Scientist: The target is the DNA-binding transcriptional repressor ArsR from Spiribacter, possibly just one domain: MGAEASALAVTLRGAEFHRIISDEGRLKMLTSLHEAGELDAEELAAALALEITETRRSLGELTASGLLAERRERFRIHYRLADGLPAWVTIALGAARH

The starting binder is a nanobody, numbered sequentially: QVQLQESGGGLEQAGDSLRLSCAASGLTLSKHGMGWFRQAPGKEREFVAYIFSIFGGTYYTNSVKGRFTISRDNAKNTVYLQMNSLKPEDTAVYYCARKSRRRSIRPEEYYDYWGQGTQVTVSS

In silico complex, binder last:
Amino acid sequence: MGAEASALAVTLRGAEFHRIISDEGRLKMLTSLHEAGELDAEELAAALALEITETRRSLGELTASGLLAERRERFRIHYRLADGLPAWVTIALGAARH
Amino acid sequence: QVQLQESGGGLEQAGDSLRLSCAASGLTLSKHGMGWFRQAPGKEREFVAYIFSIFGGTYYTNSVKGRFTISRDNAKNTVYLQMNSLKPEDTAVYYCARKSRRRSIRPEEYYDYWGQGTQVTVSS
């Protein structure tokens, strides 16, 4: 598994991932998506007791960083962890929160 | 033997409260998110409530917000649904389900274990 790195592996490995998860809100969003699989912004905001505007902004940033993928459905955007993330990223998210 | 078992369903009057339980045997709930679903006669099964394994986070379908509360007791390997201010439209078979820890894009694989269901009937 560690041999199959995503397109992000070169730039995301240590420094960028640590910088991203230093923010508690972004970390909670990542771990929530890791567990739930796919959520929209309203579901995440409700689950984490966050404001919707800030939640959408953070999801946009995580998507731009390559950690999330979007699935558009009419008037909703559903988020999930991007396919092809390095295994150490997903393992770290699972282990850090259980 | 591995199973989820719902209990606590019954016949209630509108405005009443009811607490459902979902006890697990042969499998552990503490590291999994858990969901409650319901299916009314002639309708598709619908999501009701979810509780994360982390942060104590919960979320609900709009029609039950403020009336229903999902909770868990990991020591008893049990998940609950407290249903207050019941309405006739809450009439359904209620199922609990354990969120899979495996990633999948196919919705039918999001949950790996399901209970057999408990009937809740609310008369006006």

Where do they meet?

Colleague: Mainly on the target's helical residues K28 to A36 and E43 to A47, plus L39 and R97. The binder's CDR2 supplies most contacts, joined by K99 in CDR3. All structures and outcomes here are computed, and none is confirmed by experiment.

Scientist: Take I54V+K99H+R101G. The binder's I54 rests against target T31 and R97, K99 hydrogen-bonds to A36's backbone, and R101 has no stable partner. Is this mutant predicted to bind worse than the template, our best design so far?

Colleague: Yes, worse. It has no reliable pose, so contacts can't tell us why.

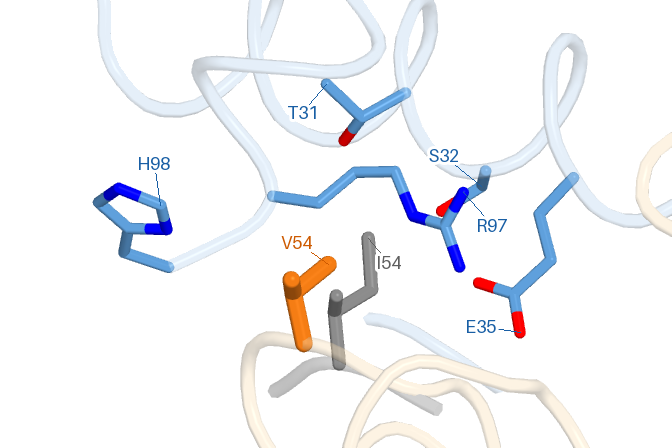
I54V near target T31, E35 and R97, with the old side chain gray, the new one orange and target residues blue. Here and below, any dashes link polar atoms that lie close in one sampled model; the discussion ignores those that don't recur across predictions.

Scientist: S30G+R101S+I105F changes CDR1 and CDR3 residues that make no lasting contact. How should it rank in predicted binding?

Colleague: About level with the template. The pose shifts, F105 meets target L39 and E43, and binder R106 forms a salt bridge with E43. Binder Y59 leaves L39 and K99 stops packing against A36, so gains and losses may cancel.

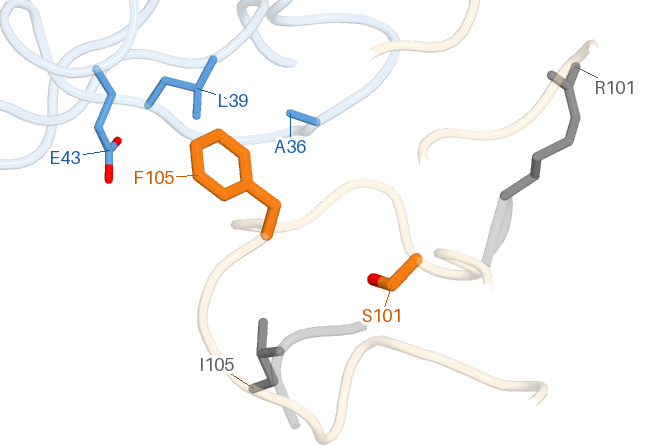
I105F and R101S near target A36, L39 and E43, with the old binder overlaid on the new pose.

Scientist: In S53A+K99H, the original serine hydrogen-bonds to target E35 through backbone and side chain, and the lysine holds A36. Would the predicted grip loosen?

Colleague: It would, and no dependable pose emerges. Alanine lacks the hydroxyl that suits E35's carboxylate, though K99H could also contribute.

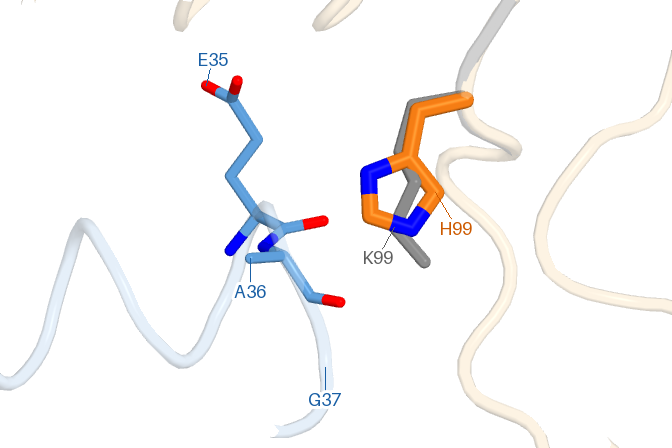
K99H near target E35, A36 and G37, overlaid on the template's pose.

Scientist: S53A+I105P replaces that E35-binding serine and a CDR3 isoleucine with no regular partner. Any predicted binding penalty?

Colleague: Yes, a penalty, with the pose again uncertain. Recurring S53A makes the hydroxyl a suspect, but proline could also distort CDR3.

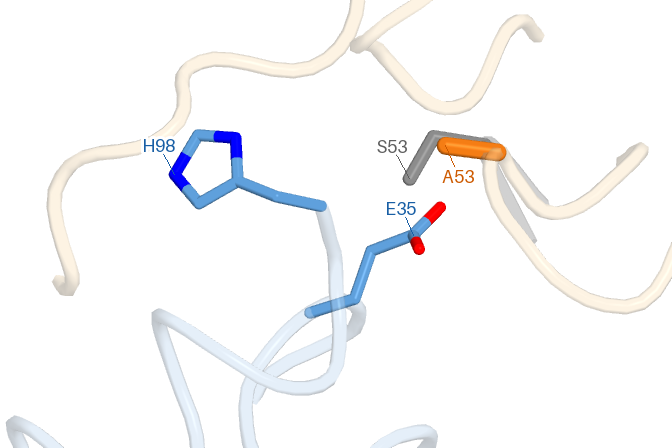
S53A near target E35 and H98.

Scientist: With F52Y+T58Y, the original F52 lies against target S32, E35, A36 and A47, while T58 grazes A46 and A47. Is predicted binding worse?

Colleague: Yes, and the binder can't be placed reliably. An added hydroxyl in F52's snug site or extra bulk at 58 might be responsible.

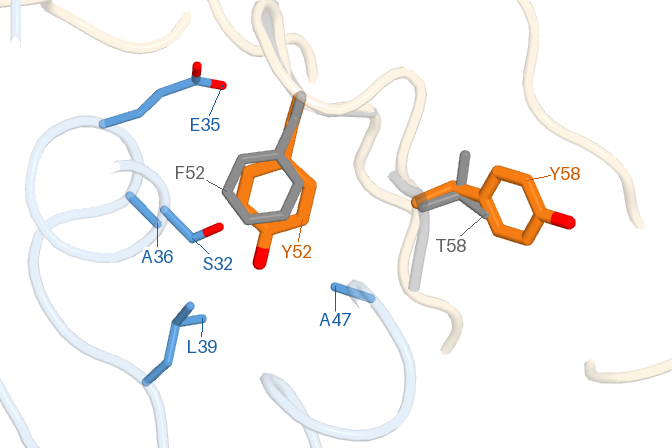
F52Y and T58Y near target S32, E35, A36, L39 and A47, overlaid on the template's pose.

Scientist: Consider S53D+Y59A+R103L. S53 bonds to target E35, Y59 covers L39, E43 and A47, and R103 skims T90. Where does the prediction rank it?

Colleague: Below the template, with no settled pose. Aspartate could repel E35, and alanine gives up a broad aromatic surface.

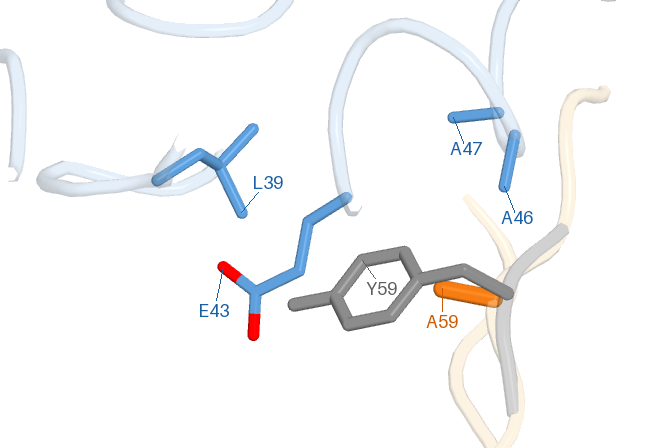
Y59A near target L39, E43, A46 and A47, overlaid on the template's pose.

Scientist: In K31N+F55H+K99H, binder K31 brushes target H98, F55 leans on K28 and T31, and K99 bonds to A36. Would it lose grip in the model?

Colleague: No, its predicted grip tightens greatly, and it becomes the template. H55 hydrogen-bonds to target S32 and contacts L48, H99 bonds to the backbone of E35 and A36, and I54's backbone reaches E35. N31 only grazes R97, but losing a positive charge near that arginine may help. K99H also appears in weaker mutants, so context seems to matter.

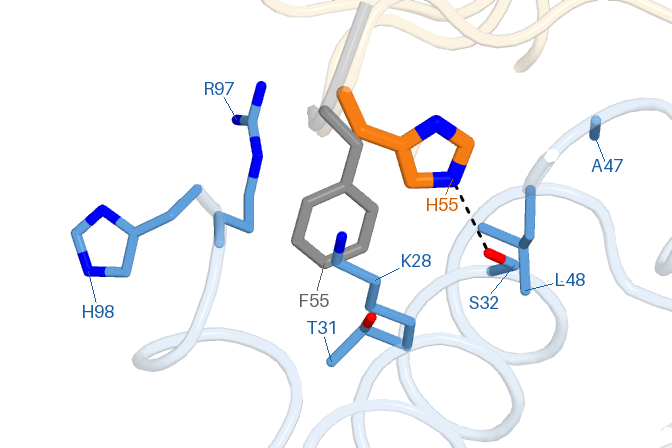
F55H near target K28, T31, S32 and L48.

Scientist: On that template comes H55F+R101N+R103G. H55 touches target S32 and L48. R101 sits against target R97, and R103 lies near R80 while bonding to L81's backbone. Any predicted penalty?

Colleague: None; it's a bonus, and this is the new template. The pose shifts: F55 returns to target K28 and T31, N101 meets E35, G103 pairs backbone to backbone with E38, and I105 settles on L39 and E43. Some contacts go, including binder Y50's bond to E35. Removing arginines that face arginines plausibly relieves repulsion, though no mutation is isolated.

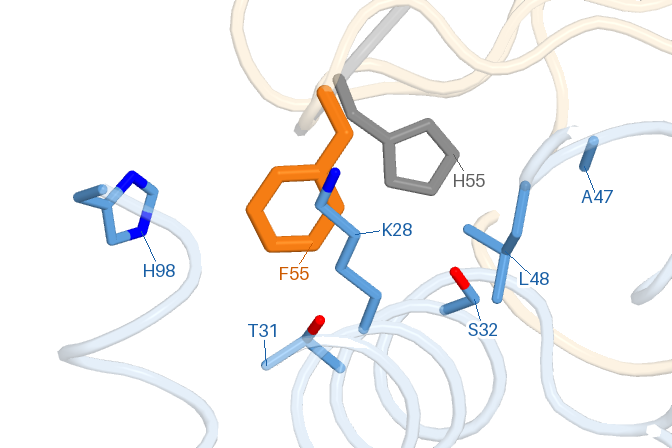
H55F near target K28, T31, S32 and L48.

Scientist: For I54T+H99K, I54 currently contacts target T31 and R97, and H99 rests on A36. Is it modelled as a worse binder?

Colleague: No, a better one, so it takes over as template. T54 keeps R97 and makes a backbone hydrogen bond to E35, while K99 bonds to A36's backbone. Binder F55 trades T31 for A47 and L48, and S104 bonds to H78. Threonine may suit these charged neighbours better than isoleucine, but the mutations share the credit.

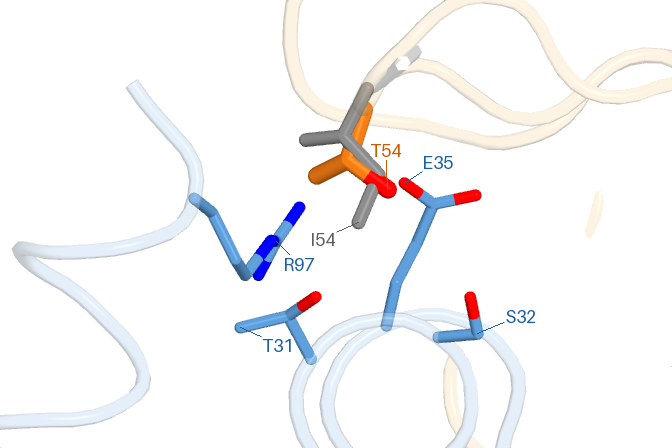
I54T near target T31, S32, E35 and R97.

Scientist: Now S53Y+R102H+G103D. S53 bonds to target E35, R102 brushes A36 and G37, and G103 pairs with E38's backbone. What is its predicted rank?

Colleague: Far below the template. Y53 packs against E35 and R97 and keeps the backbone bond, but the side-chain bond goes. H102 just grazes A36. D103 gains a salt bridge to R80 but loses the E38 pairing, and binder S104 releases E38 and H78. The new contacts apparently can't replace that network.

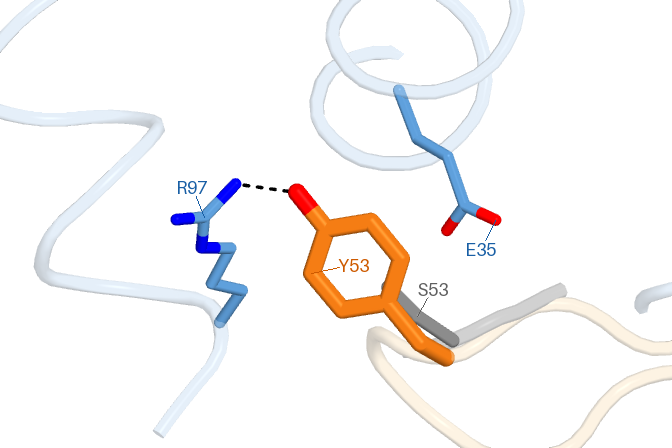
S53Y near target E35 and R97.

Scientist: In Y59R+R102E, the tyrosine lies across target E42, E43 and A46, and R102 lightly contacts A36 and G37. Would the computed grip loosen?

Colleague: Yes, sharply, leaving no trustworthy pose. Arginine seems a natural partner for glutamates, but the ring's shape may matter more. E102 also brings negative charge toward an acidic region.

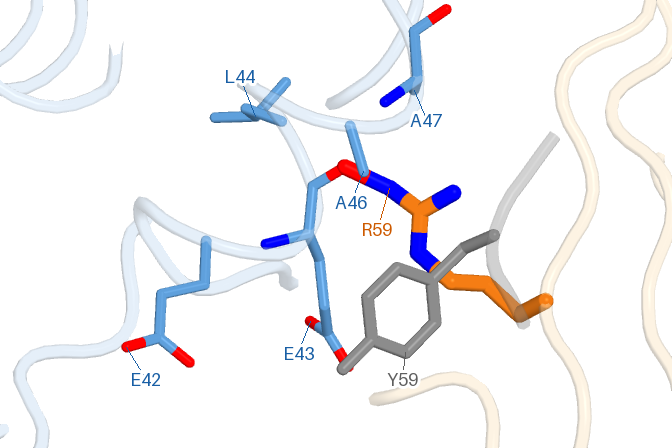
Y59R near target E42, E43 and A46.

Scientist: Take N31D+G57F+N101W. N31's backbone bonds to target R97, G57 skims A47, and N101 skims E35, A36 and G37. Any predicted cost?

Colleague: A large one. D31 loses the bond, and W101 adds little contact. F57 occupies target K28, A47 and L48, while binder F55 loses A47 and L48, suggesting that the rings compete for one patch.

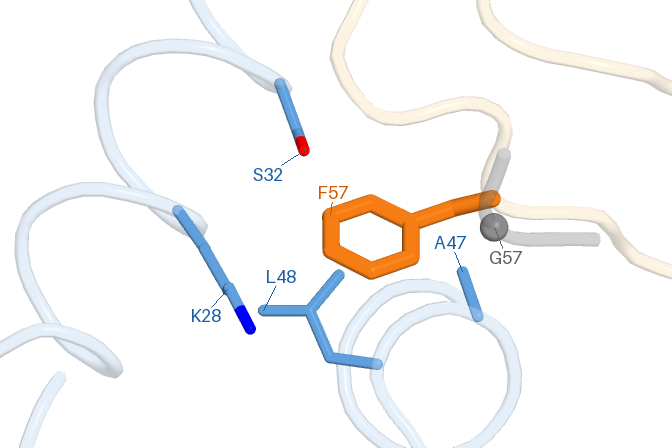
G57F near target K28, A47 and L48.

Scientist: In G33M+Y59R+G103A, the glycines make backbone bonds to target E35 and E38 respectively, and Y59 covers E42, E43 and A46. Is predicted binding worse?

Colleague: Yes, far worse, without a credible pose. Side chains might obstruct those close backbone approaches, but Y59R could be enough alone.

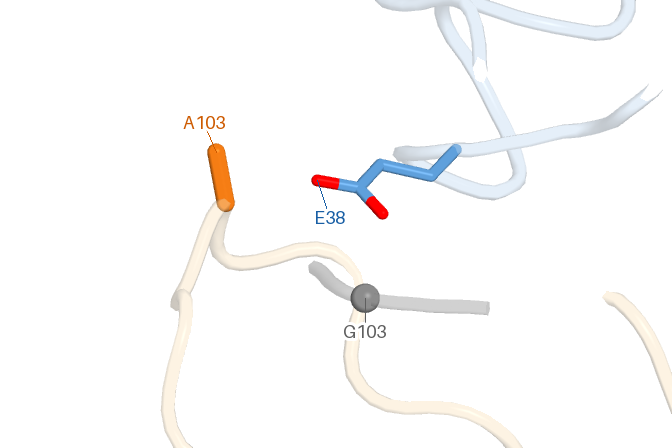
G103A near target E38, overlaid on the template's pose.

Scientist: For Y50T+F55M+S100G, binder Y50 and S100 only brush target E35 and A36, while F55 contacts K28, A47 and L48. How does the model rank it?

Colleague: Far below the template, with the pose unresolved. Flexible methionine may fill that patch less well than a ring, and the other mutations could unsettle the loops.

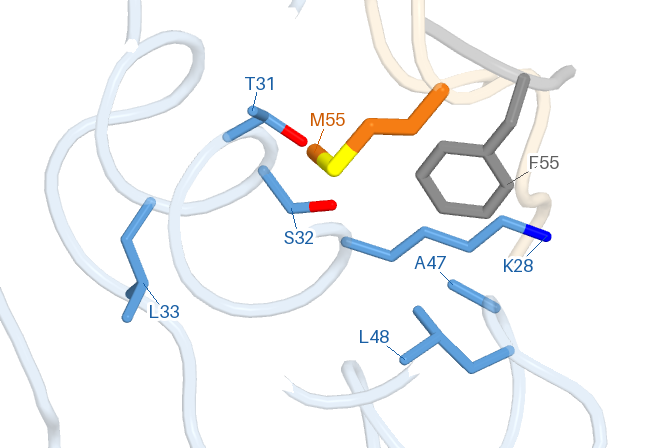
F55M near target K28, A47 and L48, overlaid on the template's pose.

Scientist: Then S100V+R102W+I105Y. S100 and R102 graze the target around A36, and I105 sits on L39 and E43. Would it be expected to lose grip?

Colleague: Yes, a great deal, and no clear pose forms. Crowding in CDR3 is possible, although F105 fits in an earlier mutant, so a ring there isn't necessarily the cause.

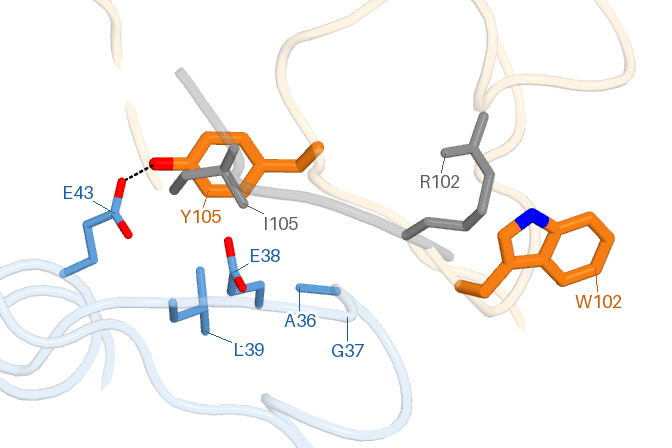
I105Y and R102W near target A36, G37, E38, L39 and E43.

Scientist: In N31V+G57Q+Y59D, N31 bonds to target R97, G57 skims A47, and Y59 spans E42, E43 and A46. Any computed penalty?

Colleague: Yes, a heavy one, with no convincing placement. Aspartate would face glutamates, but mutants with alanine or arginine at 59 also fall behind, so losing the ring may be the common problem.

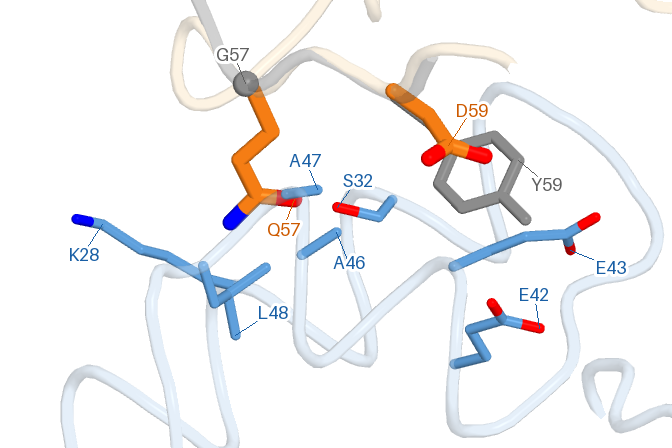
Y59D and G57Q near target E42, E43, A46, A47 and L48, overlaid on the template's pose.

Scientist: With Y50P+T54E, Y50 lightly touches target E35 and A36, while T54 bonds to E35 and rests on R97. Is it predicted to bind worse?

Colleague: Yes, far worse, and its pose is uncertain. Glutamate could repel E35 despite nearby R97, and proline may disrupt the strand leading into CDR2.

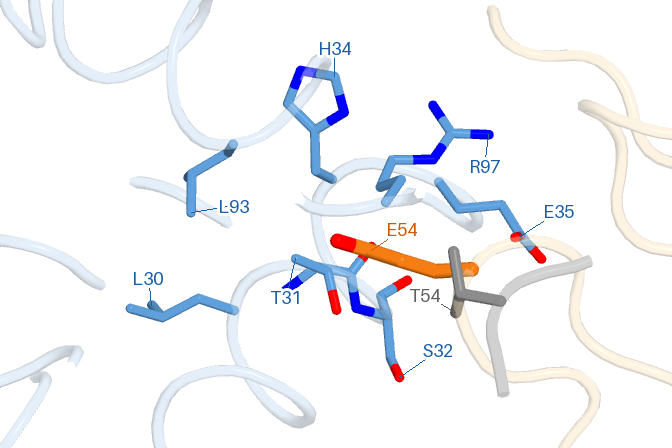
T54E near target T31, H34, E35 and R97, overlaid on the template's pose.

Scientist: Which design is best overall?

Colleague: The template carrying K31N+I54T+R101N+R103G, with positions 55 and 99 back at their starting residues. Its modelled interface is confident, and its predicted binding is far better than the start's. Its sequence is: QVQLQESGGGLEQAGDSLRLSCAASGLTLSNHGMGWFRQAPGKEREFVAYIFSTFGGTYYTNSVKGRFTISRDNAKNTVYLQMNSLKPEDTAVYYCARKSNRGSIRPEEYYDYWGQGTQVTVSS

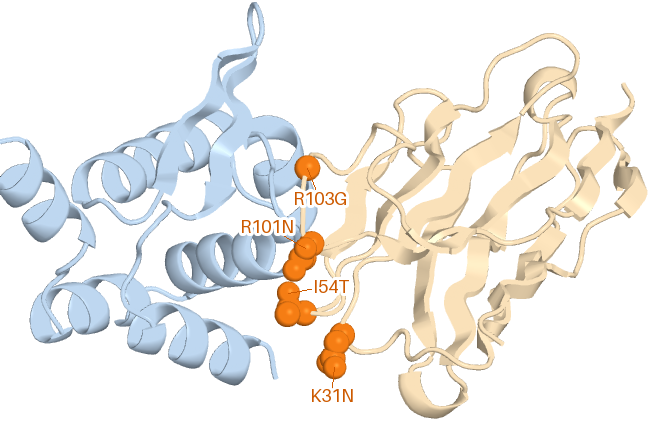
The final complex, with the target pale blue, the binder pale orange and side chains that differ from the start as orange spheres.

Scientist: So what does this target want from a binder?

Colleague: The predictions favor hydrogen bonds around target E35, from the backbones of binder G33, S53 and T54 and from S53's small hydroxyl side chain. Nearby, N31's backbone holds target R97 and K99 reaches A36. They favor aromatic rings on the helices: binder F52 against S32, E35, L39 and A47, F55 against K28, A47 and L48, and Y59 against E42, E43 and A46. In CDR3, G103 pairs with target E38, polar S104 bonds to E38 and H78, hydrophobic I105 covers L39 and E43, and positive R106 bridges to D40 and E43.

Since mutations always come in groups, the cautions are inferences. The predictions disfavor binder arginines facing target R80 or R97, acidic side chains beside E35 or E43, replacing S53 or Y59, and bulk at 57 that competes with F55.